# Redesigning a 90-residue minibinder for cyanate hydratase

The target is cyanate hydratase, an enzyme that breaks down cyanate, and the binder is a small helical protein of 90 residues.

Target sequence: MRSDIGRLSKYLIERKKNLGLTWEDVSRKLGKSPVYCAMLFYGYAQADDEEVKAVAELLNLEEKELAELKDAPYREPQQPVPPTDPFVYRLYEVVILYGPALKDVAHEMFGDGIMSAIDMSVELEKVEQEGAERMVLTFNGKWLKYRKF

Starting binder sequence: GEEERYRRILALLRRNARSEMFPFIMLDALLWAPEDDFPERLARFIRENPDVREGFLRALRFLRDESGDPAAYRFAMQFGRRYLPEVLAQ

Predicted structure:
Amino acid sequence: MRSDIGRLSKYLIERKKNLGLTWEDVSRKLGKSPVYCAMLFYGYAQADDEEVKAVAELLNLEEKELAELKDAPYREPQQPVPPTDPFVYRLYEVVILYGPALKDVAHEMFGDGIMSAIDMSVELEKVEQEGAERMVLTFNGKWLKYRKF
Amino acid sequence: GEEERYRRILALLRRNARSEMFPFIMLDALLWAPEDDFPERLARFIRENPDVREGFLRALRFLRDESGDPAAYRFAMQFGRRYLPEVLAQ
């Protein structure tokens, strides 16, 4: 069964916009990266008590209105697979073109295994190089080796 | 600490037991088990939660038939044979 993003997620995103807050503003309040903060509002992260308190203060809400943020997230796609949004499709394209090569290189470095999707962070930076702005996307995930019990 | 992490992993499995993404979430959890020494807790959780138990069996079939990665399948089956032989017999 697919869940929607839920009423809370839509409400939080709308309230952030109505208050004129950027993801950087949310990031400063929570002490977490802007990408993590967006994931939390989109319903893909699980908040702790301090994060719930920070969101409540930032948005002028009571903590009880945010209780659902502490639940484990549903990890369901919110859009078609493959995606049809050009920005999102570009990220998908990197996966399908680079994935096998990345796996081959990684398995030489770490041995057989996968990178954790639970102990992983994603960071996004804007840099300037050779007269152009560039997006730098960093995945930092724990390596999980296939090993015997 | 680690007790809170285990609770979060188990809650994630329960919440997503019927998701198309479950095979990958389960594989992630299985790979944490030997590193953090919680395989008995994970096995008991799988045994005691019917949706997660069915998800585990579905994940094994996916790893065998769809993923194309024999190492992942062998790893997951090793866990199943050691800790959940009665579940595999279903």

Structures and effects alike are computed, not measured: each effect comes from comparing the interface scores a structure prediction model gives to two designs. Whether any of these proteins binds in reality is unknown.

In the starting model, three binder helices do most of the work. Helix 1 lies along the target loop from Ala72 to Glu76, where binder Arg15 and Asn16 hydrogen-bond to the target's backbone. Helix 2 covers the stretch from Ile114 to Asp119, with binder Asp28 bonded to target Ser116 and to the backbone of Ala117 and Ile118. Helix 5 rests on the target's C-terminal end, where binder Phe75 packs against Tyr146, Arg147 and Phe149. Each candidate below changes the reference, meaning the best design so far, which at first is this starting design.

1. The first candidate combines p.Met21Ala, in helix 2, with p.Asp69Ala, in a loop. This double variant is predicted to be a far weaker binder than the reference, which stays as it was. In the reference, binder Met21 only just reaches target Arg75, while binder Asp69 forms a salt bridge with target Lys103. The model finds no placement of the variant that it trusts, so there are no new contacts to read. Alanine can supply neither methionine's long nonpolar chain nor aspartate's charge, but the pair cannot show which loss matters.

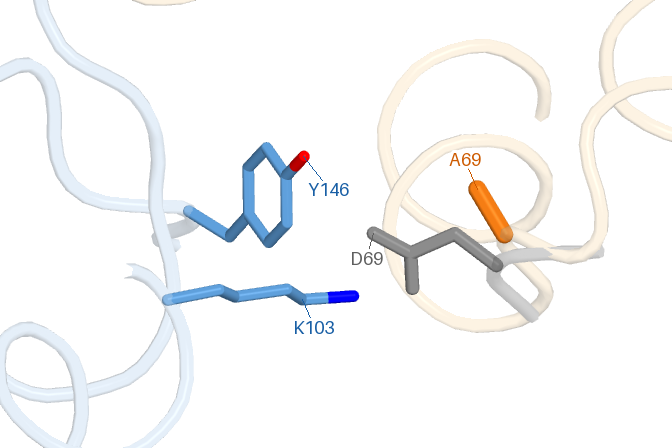
Close-up of p.Asp69Ala laid onto the earlier design's pose, with the old side chain in gray, the new one in orange and target residues Lys103 and Tyr146 in blue. The close-ups each come from a single predicted structure, whose polar contacts are dashed; the discussion ignores those that don't recur across predictions.

2. The next candidate is p.Met21Arg alone. It looks like a far worse binder than the reference in the predictions, and it is not kept. Again the model settles on no reliable pose, although binder Met21 makes only marginal contact with target Arg75. That slight contact does not explain so large an effect. One plausible inference is that this spot needs methionine's flexible, uncharged chain, which arginine replaces with a positive charge close to the target's own arginine.

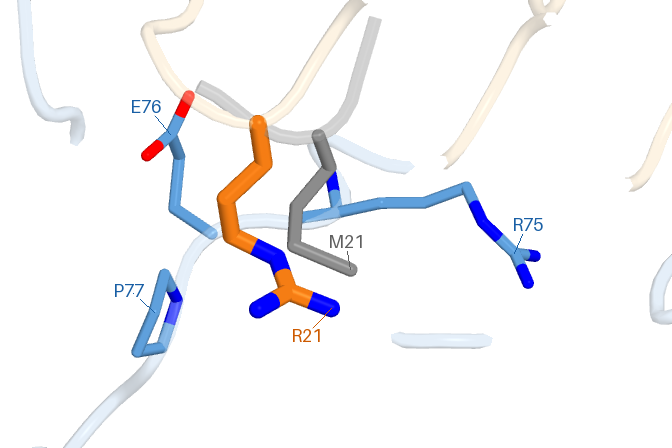
Close-up of p.Met21Arg laid onto the earlier design's pose, with target residues Arg75, Glu76 and Pro77.

3. This candidate pairs p.Glu20Arg, in the loop before helix 2, with p.Phe75Tyr, in helix 5. Together they seem to enhance affinity, by prediction, and both are carried into the new reference. Binder Glu20 barely met target Glu76; Arg20 packs on it, forms a salt bridge with it and adds a backbone hydrogen bond, while neighboring Met21 now packs on target Pro77. Tyr75 keeps all of Phe75's contacts. Removing one acid from beside another probably helps, but the two changes were not tested apart.

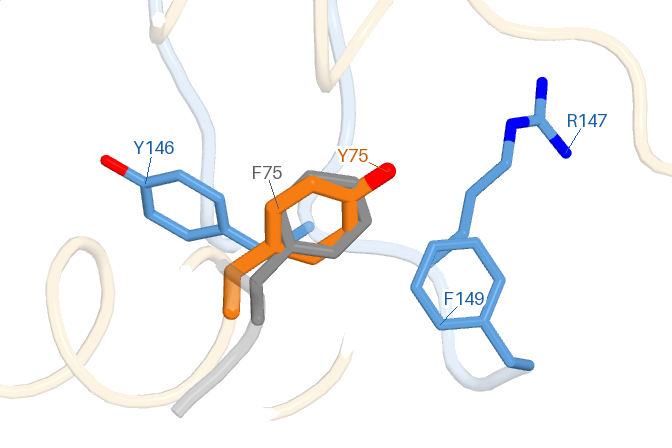
Close-up of p.Phe75Tyr, with target residues Tyr146, Arg147 and Phe149.

4. Here the change is p.Asp69Gln. The variant is predicted to be no different from the reference in binding, or nearly so, and the reference keeps its aspartate. The salt bridge from binder Asp69 to target Lys103 disappears, and Gln69 only grazes Lys103 and Tyr146. The likely reading is that this single charge pair adds little, perhaps because water serves both charges almost as well.

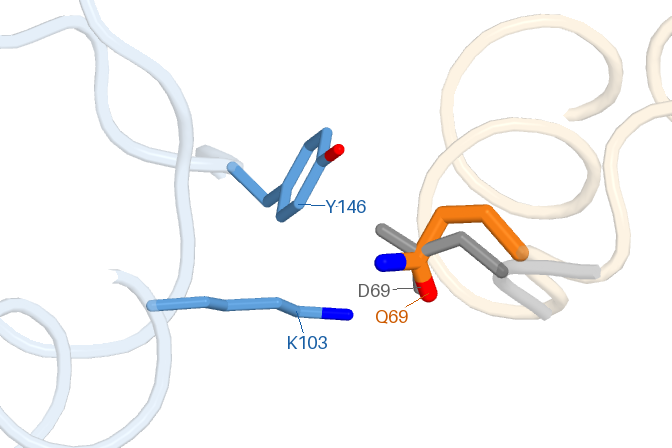
Close-up of p.Asp69Gln, with target residues Lys103 and Tyr146.

5. The next change is p.Arg15Leu, in helix 1. It looks like a worse binder than the reference in the model, and Arg15 stays. The arginine side chain hydrogen-bonds to the backbone of target Ala72 and packs on Ala72 and Tyr74. Leu15 still packs on both, and on Pro73 as well, but the hydrogen bond is gone. Since the nonpolar contact is not reduced, the lost polar contact is the probable cause.

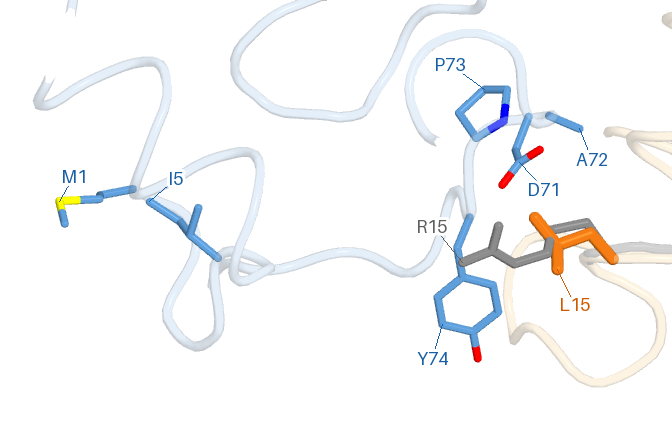
Close-up of p.Arg15Leu, with target residues Met1, Ile5, Asp71, Ala72, Pro73 and Tyr74.

6. This candidate returns to the loop with p.Arg20Met. The change seems to leave affinity about intact, as predicted, and is not carried forward. Met20 gives up the salt bridge to target Glu76 and packs on Pro77 instead, taking over a contact that binder Met21 loses. The hydrogen bond to Glu76 survives because it comes from the binder's backbone, and binder Asp69 gains one to target Tyr146. Nonpolar packing appears to make up for the missing charge pair.

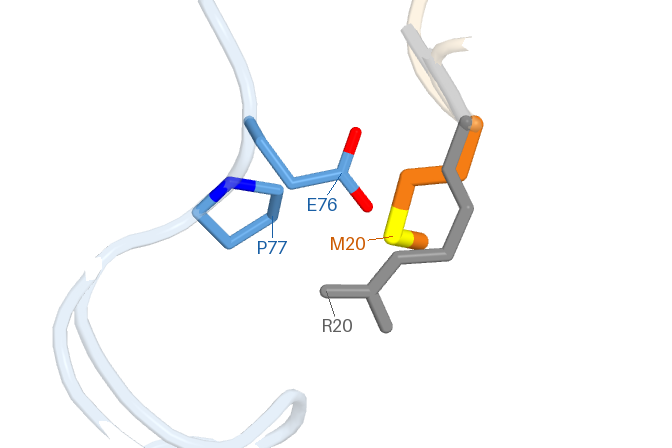
Close-up of p.Arg20Met, with target residues Glu76 and Pro77.

7. Attention moves to the middle of helix 2 with p.Asp28Leu. The variant is predicted to be a far weaker binder than the reference, and Asp28 remains. That aspartate hydrogen-bonds to target Ser116 and to the backbone of Ala117 and Ile118, and packs on Ser116 and Ile118. With leucine the model has no pose it trusts. Leucine's side chain cannot form hydrogen bonds, which probably leaves these polar groups without partners.

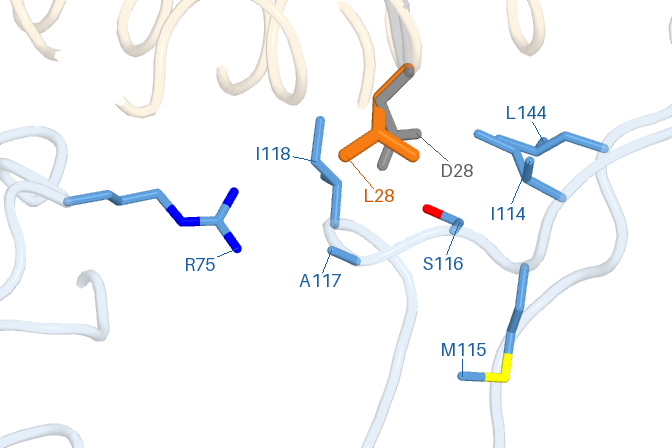
Close-up of p.Asp28Leu laid onto the earlier design's pose, with target residues Arg75, Ile114, Met115, Ser116, Ala117, Ile118 and Leu144.

8. The same position now takes an aromatic ring, p.Asp28Phe. It looks like a far worse binder than the reference, again by prediction, and is dropped. No dependable placement emerges, so the new side chain's contacts cannot be described. Phenylalanine is nonpolar like leucine and bulkier still, so it likely fails to replace aspartate's hydrogen bonds to the same target stretch.

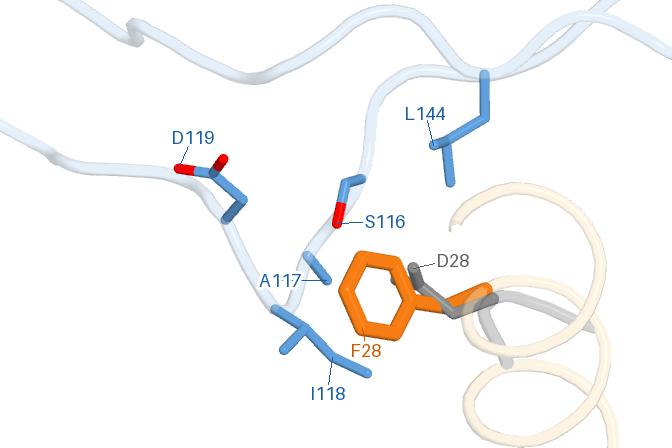
Close-up of p.Asp28Phe laid onto the earlier design's pose, with target residues Ser116, Ala117, Ile118, Asp119 and Leu144.

9. In helix 5, the change is p.Tyr75Lys. It seems to diminish affinity in the model, so Tyr75 is retained. Tyr75 packs on target Tyr146, Arg147 and Phe149; Lys75 keeps only Tyr146. Binder Tyr83 also loses its packing on Phe149, and a new hydrogen bond from binder Asp69 to Tyr146 does not make up the difference. Lysine has no aromatic ring, which is the probable reason it covers this surface less well.

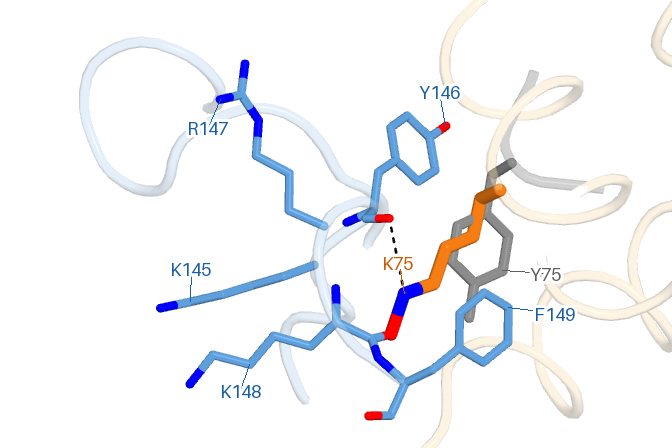
Close-up of p.Tyr75Lys, with target residues Lys145, Tyr146, Arg147, Lys148 and Phe149.

10. Position 28 is changed once more, to p.Asp28Tyr. This variant is predicted to be a far weaker binder than the reference, and it goes no further. As with leucine and phenylalanine, the model offers no trustworthy pose. Tyrosine does have a hydroxyl that can hydrogen-bond, so polarity alone seems not to be enough; its large ring and lack of negative charge probably make it a poor stand-in for a small acid.

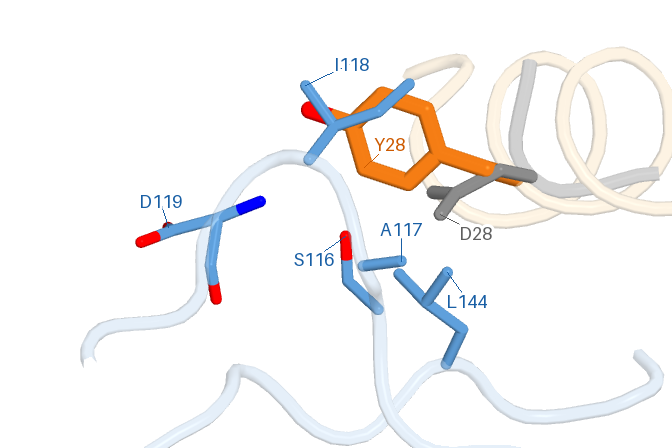
Close-up of p.Asp28Tyr laid onto the earlier design's pose, with target residues Ser116, Ala117, Ile118, Asp119 and Leu144.

11. The next candidate is p.Asp28Glu. It looks like a better binder than the reference, by prediction, and becomes part of it. Glu28 keeps every hydrogen bond Asp28 made, to target Ser116 and to the backbone of Ala117 and Ile118, and its packing extends to Ala117 and Leu144. Binder Arg5 also comes to pack on Ile118. Glutamate has the same charged group on a slightly longer chain, which likely accounts for the added reach.

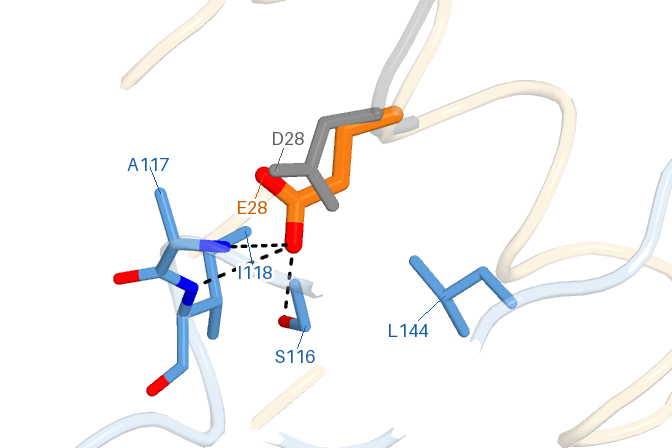
Close-up of p.Asp28Glu, with target residues Ser116, Ala117, Ile118 and Leu144.

12. Toward the end of helix 2 comes p.Pro34Ile. The change seems to enhance affinity, according to the model, and is carried forward. Both Pro34 and Ile34 pack on target Arg147 and Phe149, and the only listed gain is binder Ala71 packing on target Asp112. The contacts therefore do little to explain the improvement.

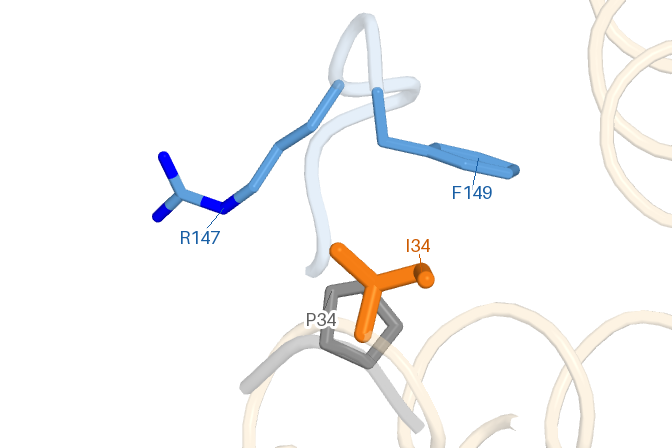
Close-up of p.Pro34Ile, with target residues Arg147 and Phe149.

13. The same position is then trimmed, with p.Ile34Ala. The variant is predicted to be a weaker binder than the reference, which keeps Ile34. Ala34 still packs on target Arg147 but no longer on Phe149. Three contacts in helix 5 go too: binder Ala71 with Asp112, Ala72 with Tyr146, and Gln78 with Lys148. Alanine is probably just too small to fill the space that isoleucine occupies.

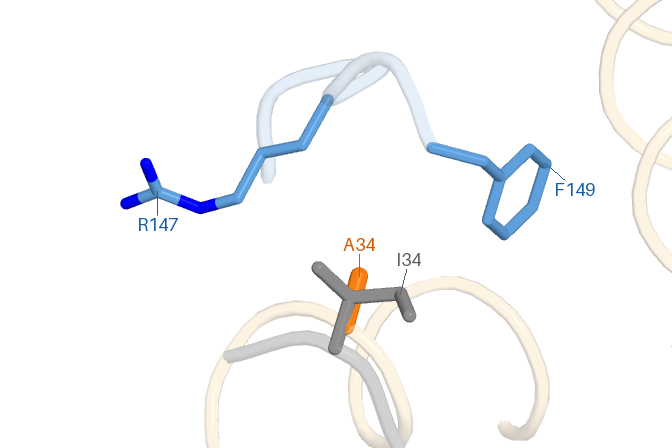
Close-up of p.Ile34Ala, with target residues Arg147 and Phe149.

14. Back in helix 1, the change is p.Asn16Asp. It looks like a far worse binder than the reference in the predictions, and Asn16 stays. Asn16 hydrogen-bonds to the backbone of target Pro73 and Arg75 and packs on Tyr74; Asp16 barely reaches Arg75. Binder Arg15 gains a bond to the backbone of Pro73, but Arg20 loses its backbone bond to Glu76. The two side chains are nearly the same size, so the swap of a neutral amide for a negative charge is the likely cause.

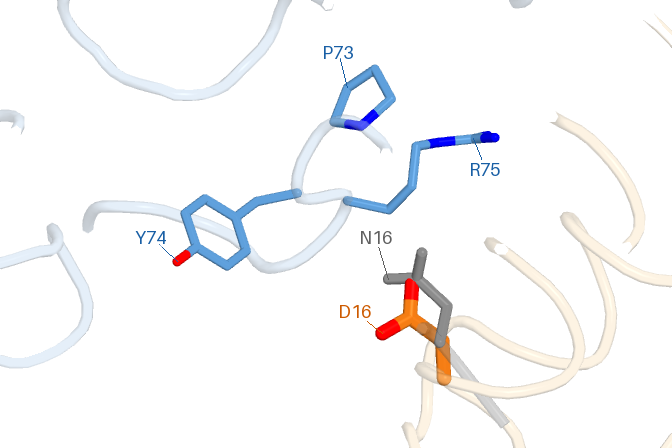
Close-up of p.Asn16Asp, with target residues Pro73, Tyr74 and Arg75.

15. A subtler change follows at the start of helix 2, p.Ile25Val. It seems to leave affinity about intact, by prediction, and the reference retains Ile25. Val25 has slightly less bulk and only just touches target Arg75, where Ile25 packed. Nearby, binder Leu12 picks up Ala72, Asn16 picks up Arg75 and Ser19 picks up Tyr74, and these small gains may offset the loss.

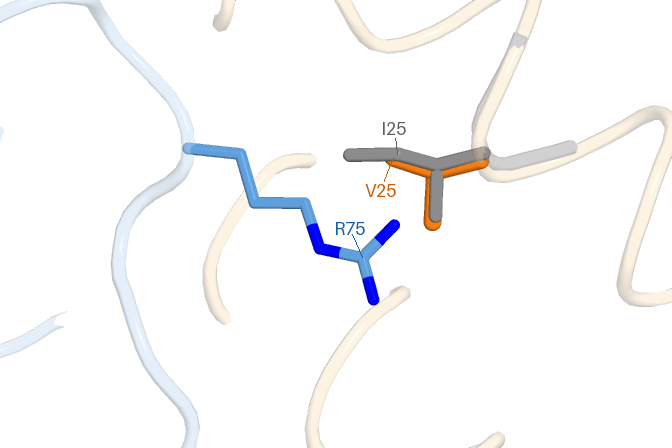
Close-up of p.Ile25Val, with target residue Arg75.

16. This candidate joins p.Leu31Ile, in helix 2, with p.Tyr83His, in helix 5. The double variant is predicted to be a weaker binder than the reference, and neither change is kept. Ile31 packs on target Ile114, Leu144 and Tyr146 just as Leu31 did, whereas His83 hardly meets Phe149, on which Tyr83 packed. Elsewhere, binder Glu35 loses a salt bridge with Arg147, and Gln78 its hydrogen bond to the backbone of Arg147. Histidine's smaller, more polar ring may suit Phe149 less well, but the pair leaves each change's share open.

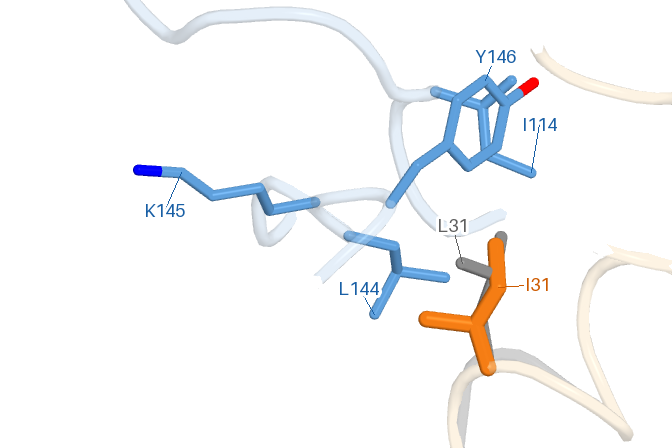
Close-up of p.Leu31Ile, with target residues Ile114, Leu144, Lys145 and Tyr146.

The best design overall is therefore the starting binder with p.Glu20Arg, p.Asp28Glu, p.Pro34Ile and p.Phe75Tyr, and it is predicted to bind far better than the start.

Final binder sequence: GEEERYRRILALLRRNARSRMFPFIMLEALLWAIEDDFPERLARFIRENPDVREGFLRALRFLRDESGDPAAYRYAMQFGRRYLPEVLAQ

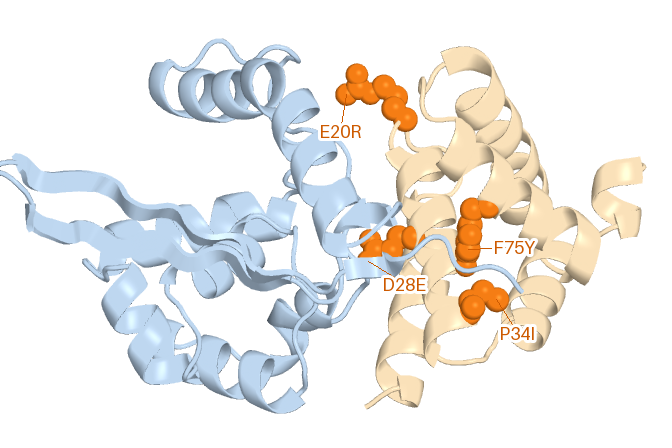
The whole final complex, with the target in pale blue, the binder in pale orange and the side chains that differ from the start as orange spheres.

What this target wants, as far as the predictions show, is a binder that meets its exposed backbone with well-chosen polar side chains and covers its C-terminal end with nonpolar and aromatic ones. Position 28 is the clearest case: the predictions favor an acid facing Ser116 to Ile118, glutamate over aspartate, and disfavor leucine, phenylalanine and tyrosine. Against the loop from Ala72 to Arg75, they favor a neutral asparagine at position 16, not aspartate, and arginine over leucine at position 15.

Near Arg147 and Phe149, they favor isoleucine at position 34 over both proline and alanine, and an aromatic residue at position 75 over lysine; phenylalanine and tyrosine were never compared there on their own. Methionine at position 21 is best left alone, since arginine fails there, though alanine was tried only alongside another change.

Other positions are more forgiving. Arginine and methionine score about alike at position 20, as do aspartate and glutamine at 69, and isoleucine and valine at 25. Glutamate at position 20, next to the target's Glu76, looks less suitable, but that rests on a paired change. The same doubt covers positions 31 and 83, where keeping leucine and tyrosine is the cautious choice.